# A Minibinder at the Surface of a PilZ Domain

The starting design was a 64-residue minibinder with three helices, modelled against a PilZ domain protein from Paraliobacillus.

Target sequence: MRYRRQESLRYQFPKPINGTFVILIDNIEQDKLHRSDAGNLQIIDLSPGGMKIGTDLDLPLDKKNYLLEISFMLGQEKVKMTGTIVWKKKRISGYYYGIEGLESEEKEQEIIDILKKLHLNEKKEEDS

Starting binder: ERESQAILIFRIRRLYRRYAEQQGIDTDSDDFEDMRDAVSYALKRMPVSQLQAMKRFLRELLKQ

Structure prediction before any mutation:
Amino acid sequence: MRYRRQESLRYQFPKPINGTFVILIDNIEQDKLHRSDAGNLQIIDLSPGGMKIGTDLDLPLDKKNYLLEISFMLGQEKVKMTGTIVWKKKRISGYYYGIEGLESEEKEQEIIDILKKLHLNEKKEEDS
Amino acid sequence: ERESQAILIFRIRRLYRRYAEQQGIDTDSDDFEDMRDAVSYALKRMPVSQLQAMKRFLRELLKQ
Repeated sequence: MRYRRQESLRYQFPKPINGTFVILIDNIEQDKLHRSDAGNLQIIDLSPGGMKIGTDLDLPLDKKNYLLEISFMLGQEKVKMTGTIVWKKKRISGYYYGIEGLESEEKEQEIIDILKKLHLNEKKEEDS
Repeated sequence: ERESQAILIFRIRRLYRRYAEQQGIDTDSDDFEDMRDAVSYALKRMPVSQLQAMKRFLRELLKQ
């Protein structure tokens, strides 16, 4: 089990990154998805299989019929992760949510490559 | 027009949970959650065509 090495790829941003999300609501009986209008959120950290986000929107943890499609920019690199909420923490203003990504292994590898660059750049800045 | 892999994985997880409930399995147990995680790991390695076939299969199972 390599969970500790996967955890070391998690990257907490020095300042939260502004991003957008769409809620996808699944009607399993009719095999249909409803897409919401886009909203804003902050990305607090990123790992290959998930992220921590912040938003003022109160999302129900007990309903299992929806996904978040999340997008943000790291420089010129676009990061996109679609996933489900796995935990919720109320703050004085707004909420933090933990997101489990449901992306393919190939998409996770793209995120791994981005995370490796972020960690490498952090080391270079520490050494200068 | 096509469902993304993430949407397919999500829907497959919902369908098999519903099937497990029909079979009287405790879907709130730690054992079920472990199986869900193992299944999700496998689904992330499947091409879209196989995910689509699995979704159709599970939908047919639920009709019975």

The binder's first helix lay across the target's strands, setting F10 among target residues that included Y66, L67, T84 and L102. Arginines along this helix paired with the target's acidic D26, D31, E29 and E100. The second helix reached the target's G101 to E108 through K44 and R45, while K55 and R59 of the third met target D31.

All structures were computed, and every change in binding reflects a model's assessment of the interface, not a measurement. Replacement positions always refer to the binder.

## The flanking helices and the central contact

The first candidate, built from the starting design, carried Q to V at position 5 and R to N at position 45. It was predicted to bind about as well. V5 rested against target S104, and N45 still touched target E105 but gave up the salt bridge. That bridge may have been dispensable, or the valine may have compensated. The starting design was kept.

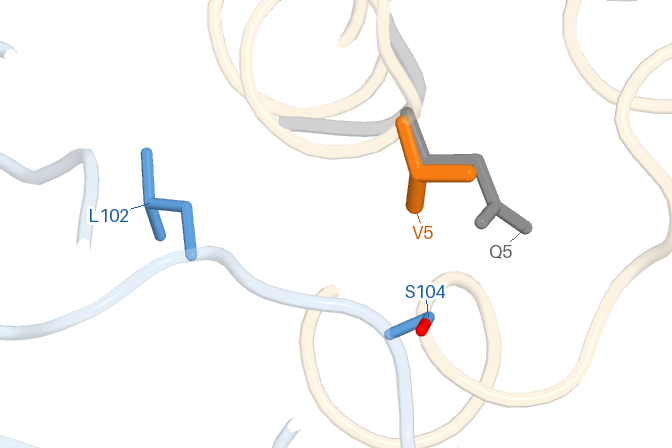
Q to V at position 5 beside target L102 and S104, with the old side chain gray, the new one orange and target residues blue. Here and below, any dashes link polar atoms that lie close in one sampled model; a bond that most other predictions lack is treated as absent in the text.

Replacing I with Y at position 9, F with Y at position 10 and R with L at position 13 was expected to weaken the complex. Y9 stayed against target L102, and Y10 added hydrogen bonds to the backbone of target K64 and Y66. Uncharged L13, however, lost the salt bridge to target E100, which the new bonds may not have repaid.

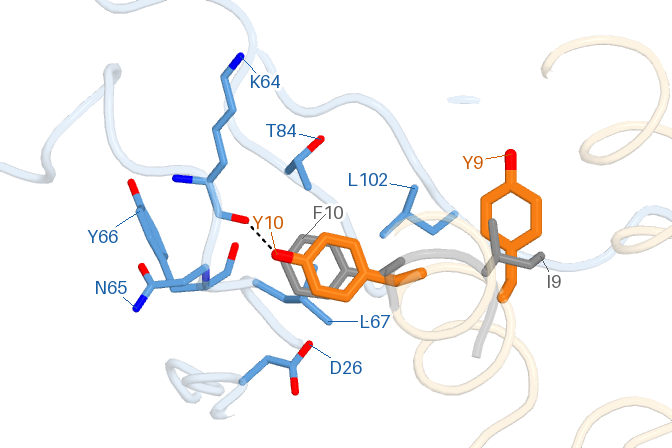
F to Y at position 10 and I to Y at position 9, with target K64, Y66, L67 and L102.

Predicted binding deteriorated after A to P at position 6, F to Y at position 10, K to R at position 44 and K to Y at position 55. P6 kept alanine's contacts, and Y10 again bonded to the target's backbone. R44 retained the salt bridge to target E108 but no longer lay against L102 and S104, while Y55 traded a salt bridge to target D31 for a hydrogen bond.

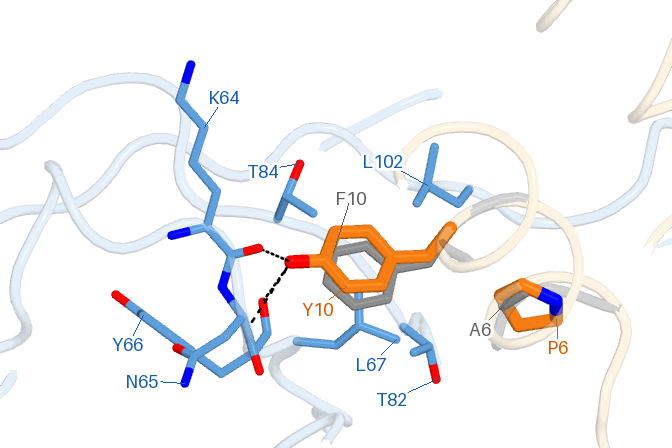
F to Y at position 10 and A to P at position 6, with target Y66, L67, T82 and L102.

The next candidate combined I to V at position 7, R to Q at positions 18 and 45, and K to R at position 44. Against the best design so far, it gave looser modelled binding. The shorter V7 lost target L24, and the glutamines gave up salt bridges to target E29 and E105. R44 again bonded to the backbone of target E103 instead of G101, suggesting that equal charge did not ensure equal fit.

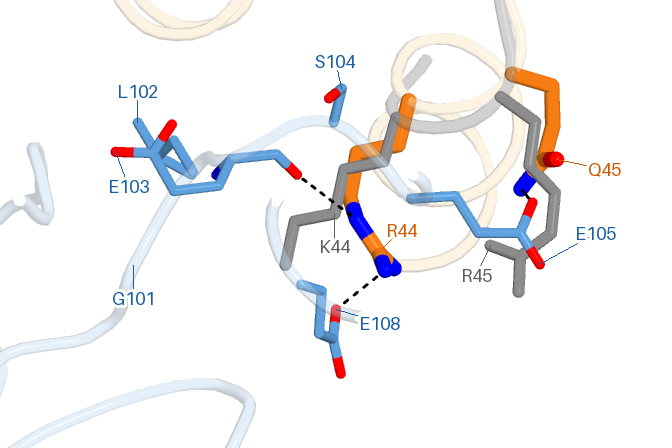
K to R at position 44 and R to Q at position 45, with target G101, E103, E105 and E108.

Q to M at position 5 with K to N at position 44 was a predicted loss for binding. M5 only grazed target S104. Short, neutral N44 lost lysine's hydrogen bonds to the target's backbone and its salt bridge to E108, making it the likelier cause.

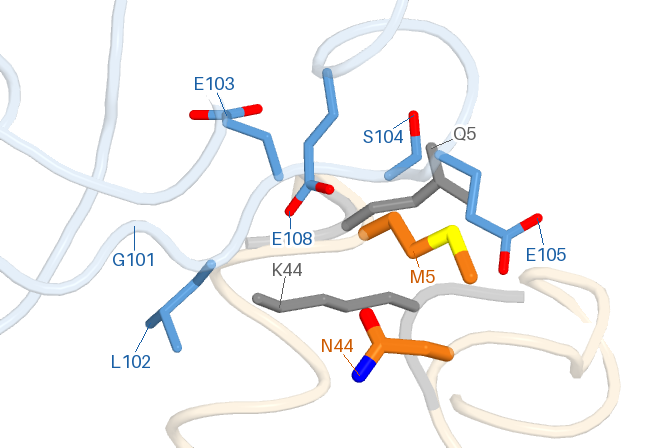
K to N at position 44 and Q to M at position 5, with the target's G101 to E105 and E108.

## Along the first helix and around it

Relative to the best design so far, A to P at position 6 with I to T at position 7 made the predicted interaction stronger. P6 added target E103 to its contacts with T82 and L102, and T7 lay against target L33 and L67 instead of L24 and L33. Proline is often tolerated near the start of a helix, and the pair may have seated this end better. Both replacements were carried forward.

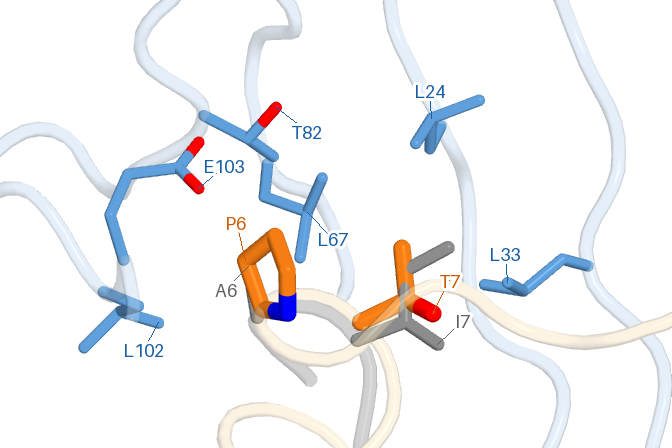
A to P at position 6 and I to T at position 7, with target L24, L33, L67, T82 and L102.

From this design came a candidate with T to Y at position 7, R to L at position 14 and L to M at position 15. It was predicted to be a far weaker binder. Y7 gained a hydrogen bond to target D26 but left L67, and M15 lost target I28. L14 could replace neither arginine's salt bridge to target D26 nor its bond to the K64 backbone.

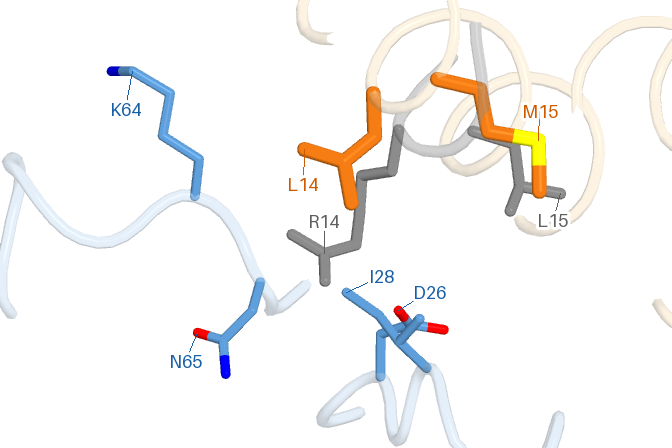
R to L at position 14 and L to M at position 15, with target D26, I28, K64 and N65.

Q to S at position 5, Y to F at position 16, D to E at position 30 and L to M at position 43 were together expected to strengthen the complex. The contacts did not explain this: S5 merely brushed target L102 and S104, and the other positions had no lasting contact before or after. An effect on the binder's own fold was possible. All four joined the best design so far.

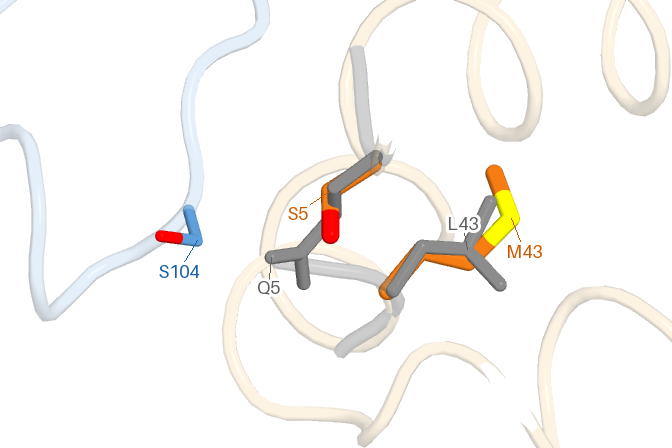
Q to S at position 5 and L to M at position 43, shown with target S104.

Modelled binding deteriorated sharply after T to K at position 7, R to I at position 11 and R to F at position 13. K7 brought a positive charge near the target's R35. I11 kept contact with target L33 but lost the salt bridges to D26 and D31, and F13 lost the one to target E100. Hydrophobic side chains seemed poor partners for these acids.

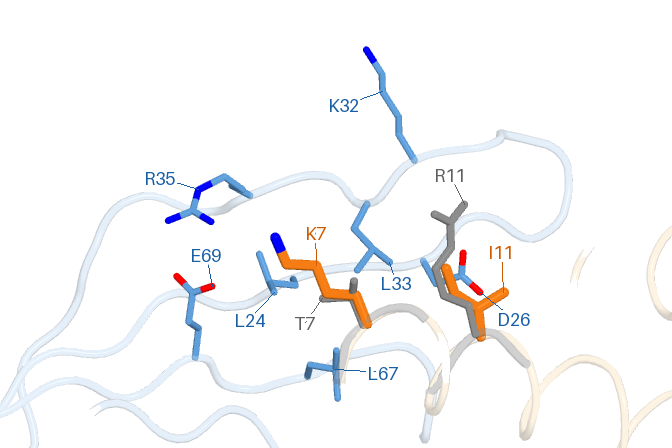
T to K at position 7 and R to I at position 11, with target L24, D26, L33 and R35.

## The acidic patch and the neighboring strands

F to Y at position 10 with R to E at position 59 produced looser predicted binding than the best design so far. Y10 bonded to the backbone of target K64 but lost contact with N65 and Y66. E59 turned a salt bridge with target D31 into a meeting of negative charges, a plausible penalty.

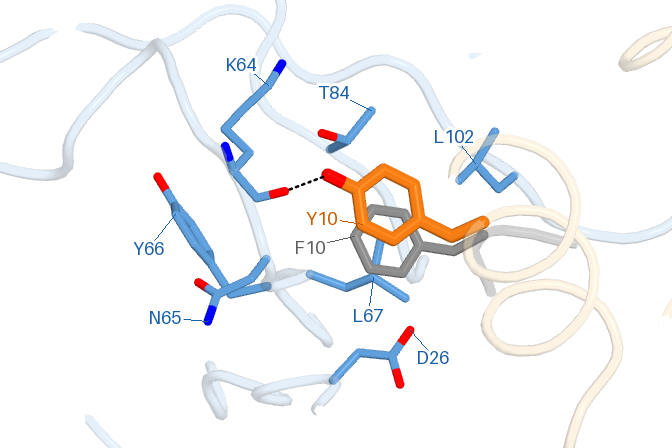
F to Y at position 10, with target K64, N65, Y66, L67, T84 and L102.

A candidate with R to M at position 14, L to G at position 15, R to L at position 18 and R to T at position 59 was a computed loss for binding. M14 touched only target K64, and the other new residues made no sustained contact. Salt bridges to target D26, E29 and D31 disappeared, along with these positions' hold on I28. Glycine may also have loosened the helix.

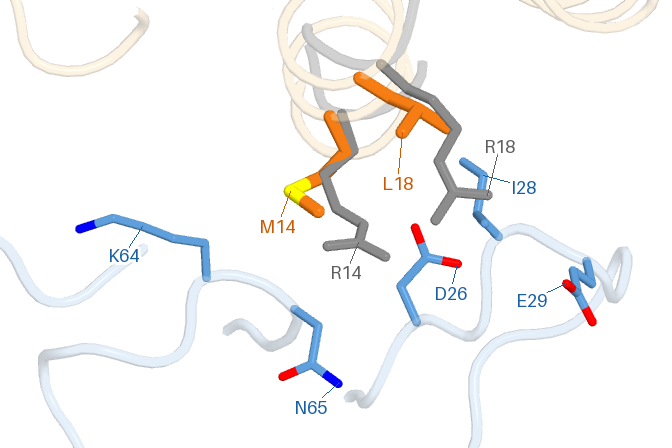
R to M at position 14 and R to L at position 18, with target D26, I28, E29 and K64.

P to T at position 6 with F to K at position 10 made the predicted interaction far weaker. The model could not place this binder reliably, so its contacts could not be read. A charged lysine would plausibly be ill suited to the space between target L67 and L102, where the phenyl ring had been.

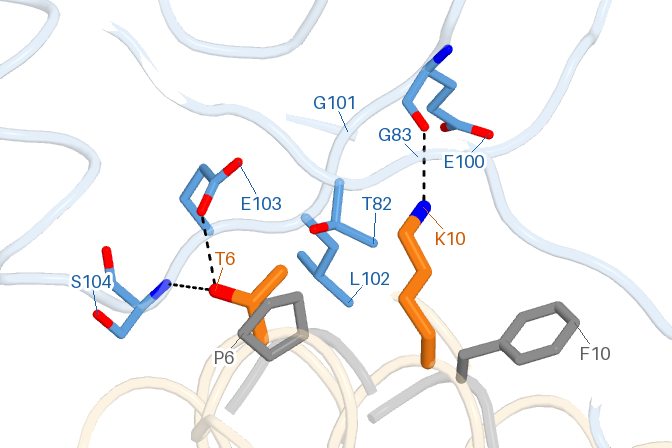
F to K at position 10 and P to T at position 6, with target T82, E100, L102 and E103.

The next candidate carried I to V at position 25, F to Y at position 32 and S to T at position 40. It was predicted to be the stronger binder. Positions 25 and 32 stayed clear of the target, T40 came into light contact with target E100 and L102, and the binder's I9 regained L102. These small shifts offered only a partial explanation. The candidate became the best design so far.

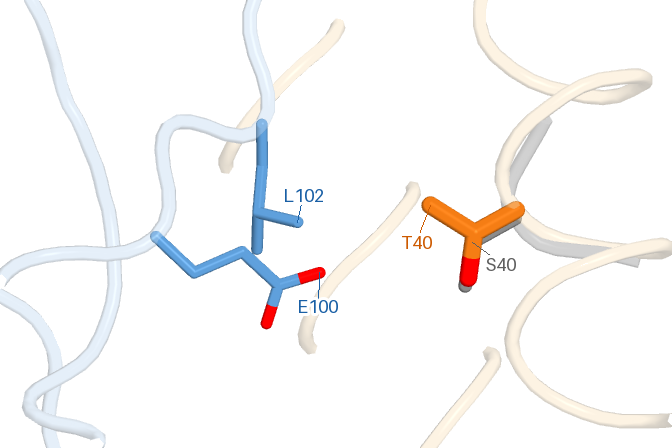
S to T at position 40, with target E100 and L102.

T to V at position 7, R to N at position 14 and R to P at position 59 were expected to weaken the complex. V7, though similar in shape to threonine, lost target L67. N14 offered target D26 a hydrogen bond in place of a salt bridge, and P59 lost target I28 and D31. A neutral polar group was apparently not enough to offset these losses.

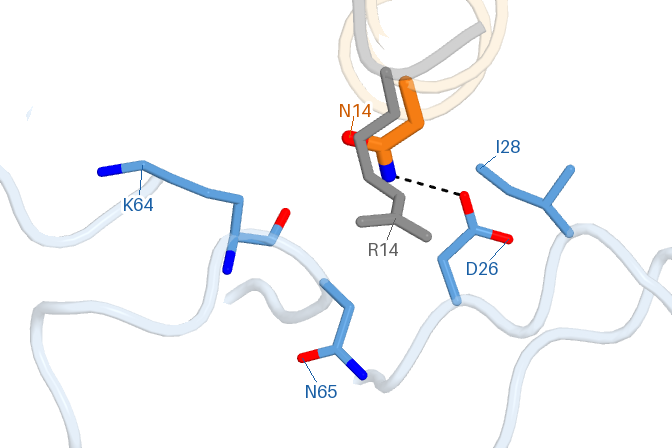
R to N at position 14, with target D26, I28, K64 and N65.

## Around target L33 and L102

Predicted binding deteriorated after P to L at position 6 and F to Y at position 10. L6 kept proline's partners, and Y10 kept phenylalanine's while bonding to the backbone of target K64, N65 and Y66. Elsewhere, the binder's T7 and R11 lost target L33, and I9 lost L102. The larger side chains may have shifted the helix.

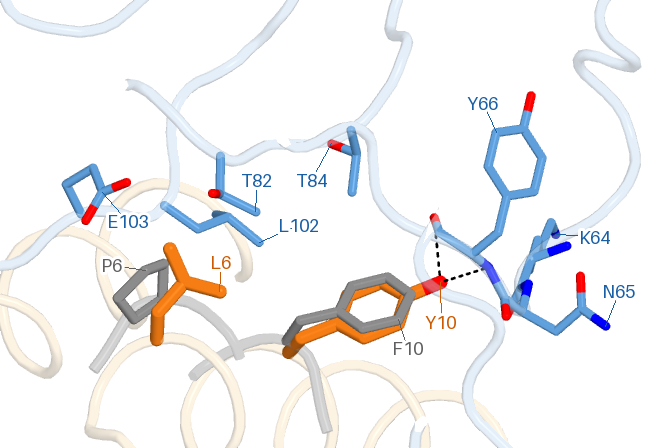
F to Y at position 10 and P to L at position 6, with target K64, N65, Y66, T82 and L102.

E to W at position 3 with K to H at position 55 produced roughly equivalent modelled binding. W3 settled against target L33, which glutamate had only skimmed, while H55 lost the salt bridge to target D31. The effects may have cancelled, or both may have been small. Neither replacement was kept.

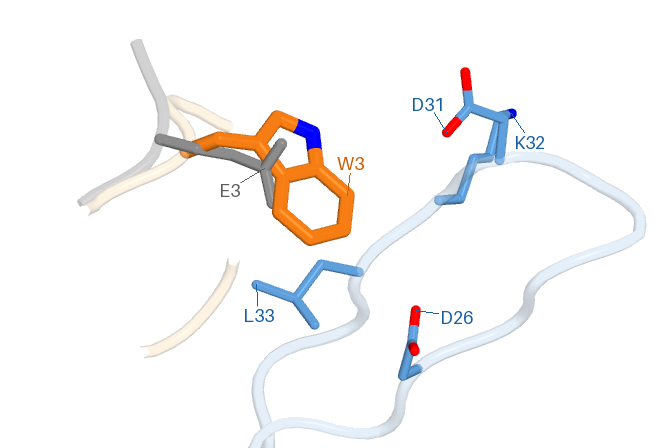
E to W at position 3, with target D26, D31, K32 and L33.

I to W at position 9 with F to W at position 10 was a large predicted loss. W9 still met target L102, but W10 lost target T84 while gaining D26. The binder's P6 left target T82, and its R13 lost the salt bridge to E100, suggesting that the bulky rings displaced their neighbors.

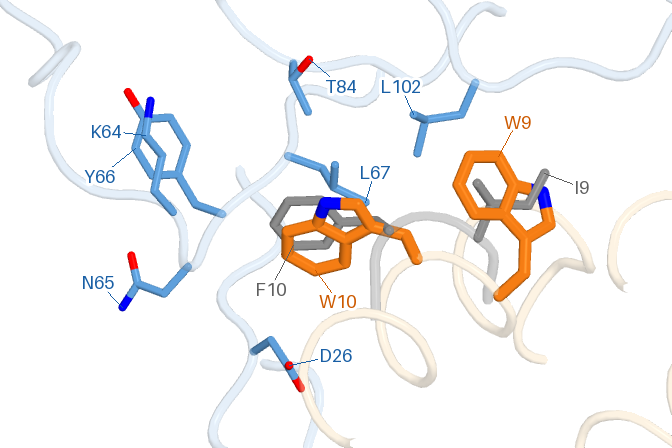
F to W at position 10 and I to W at position 9, with target D26, L67, T84 and L102.

Relative to the best design so far, F to H at position 10, R to L at position 13, L to V at position 15 and R to K at position 59 made the computed interaction far weaker. The smaller, more polar H10 lost target T84, and L13 lost E100. V15 still met target I28, but K59, despite its charge, no longer formed a salt bridge with target D31.

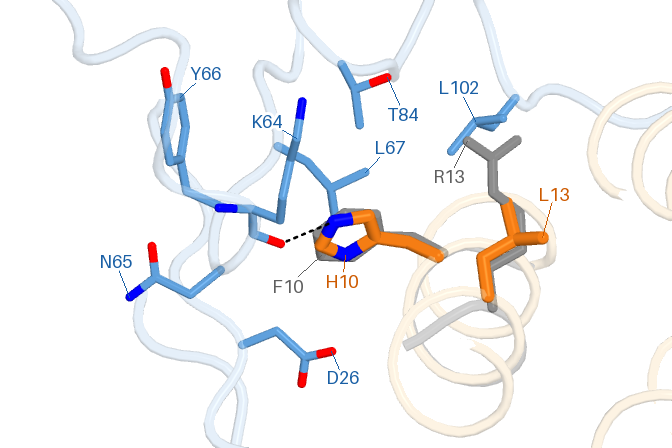
F to H at position 10 and R to L at position 13, with target K64, L67, T84 and L102.

## What the target wants

The best design overall carried S5, P6, T7, F16, V25, E30, Y32, T40 and M43. It was predicted to bind far better than the starting design, with a confidently modelled interface.

Final binder: ERESSPTLIFRIRRLFRRYAEQQGVDTDSEDYEDMRDAVTYAMKRMPVSQLQAMKRFLRELLKQ

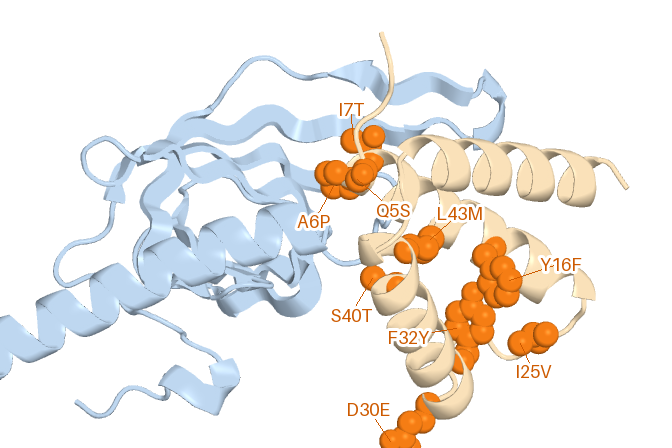
The final complex, with the target pale blue, the binder pale orange and side chains that differ from the start as orange spheres.

The predictions favor a hydrophobic center bordered by positive charge, although replacements always came in groups and no single one was isolated. At the center, they favor binder F10 against target Y66, L67, T84 and L102. Every candidate with Y, H, W or K there fared worse, even when it added hydrogen bonds. Nearby, they favor compact P6 and T7, with I9 against target L102 and L15 against I28.

Around this center, they favor arginines at binder positions 11, 13, 14, 18 and 59, facing target D26, E29, D31 and E100. They also favor lysine at position 44, which reached both the backbone of the target's loop and E108. The charges at binder positions 45 and 55 appeared more negotiable, and replacements with little or no target contact were worth exploring.

The predictions argue against crowding positions 7, 9 and 10 with larger rings, neutralizing the first helix's arginines, or placing like charges beside target D31 or R35. Even exchanges between lysine and arginine, at positions 44 and 59, appeared only in candidates predicted to bind less well.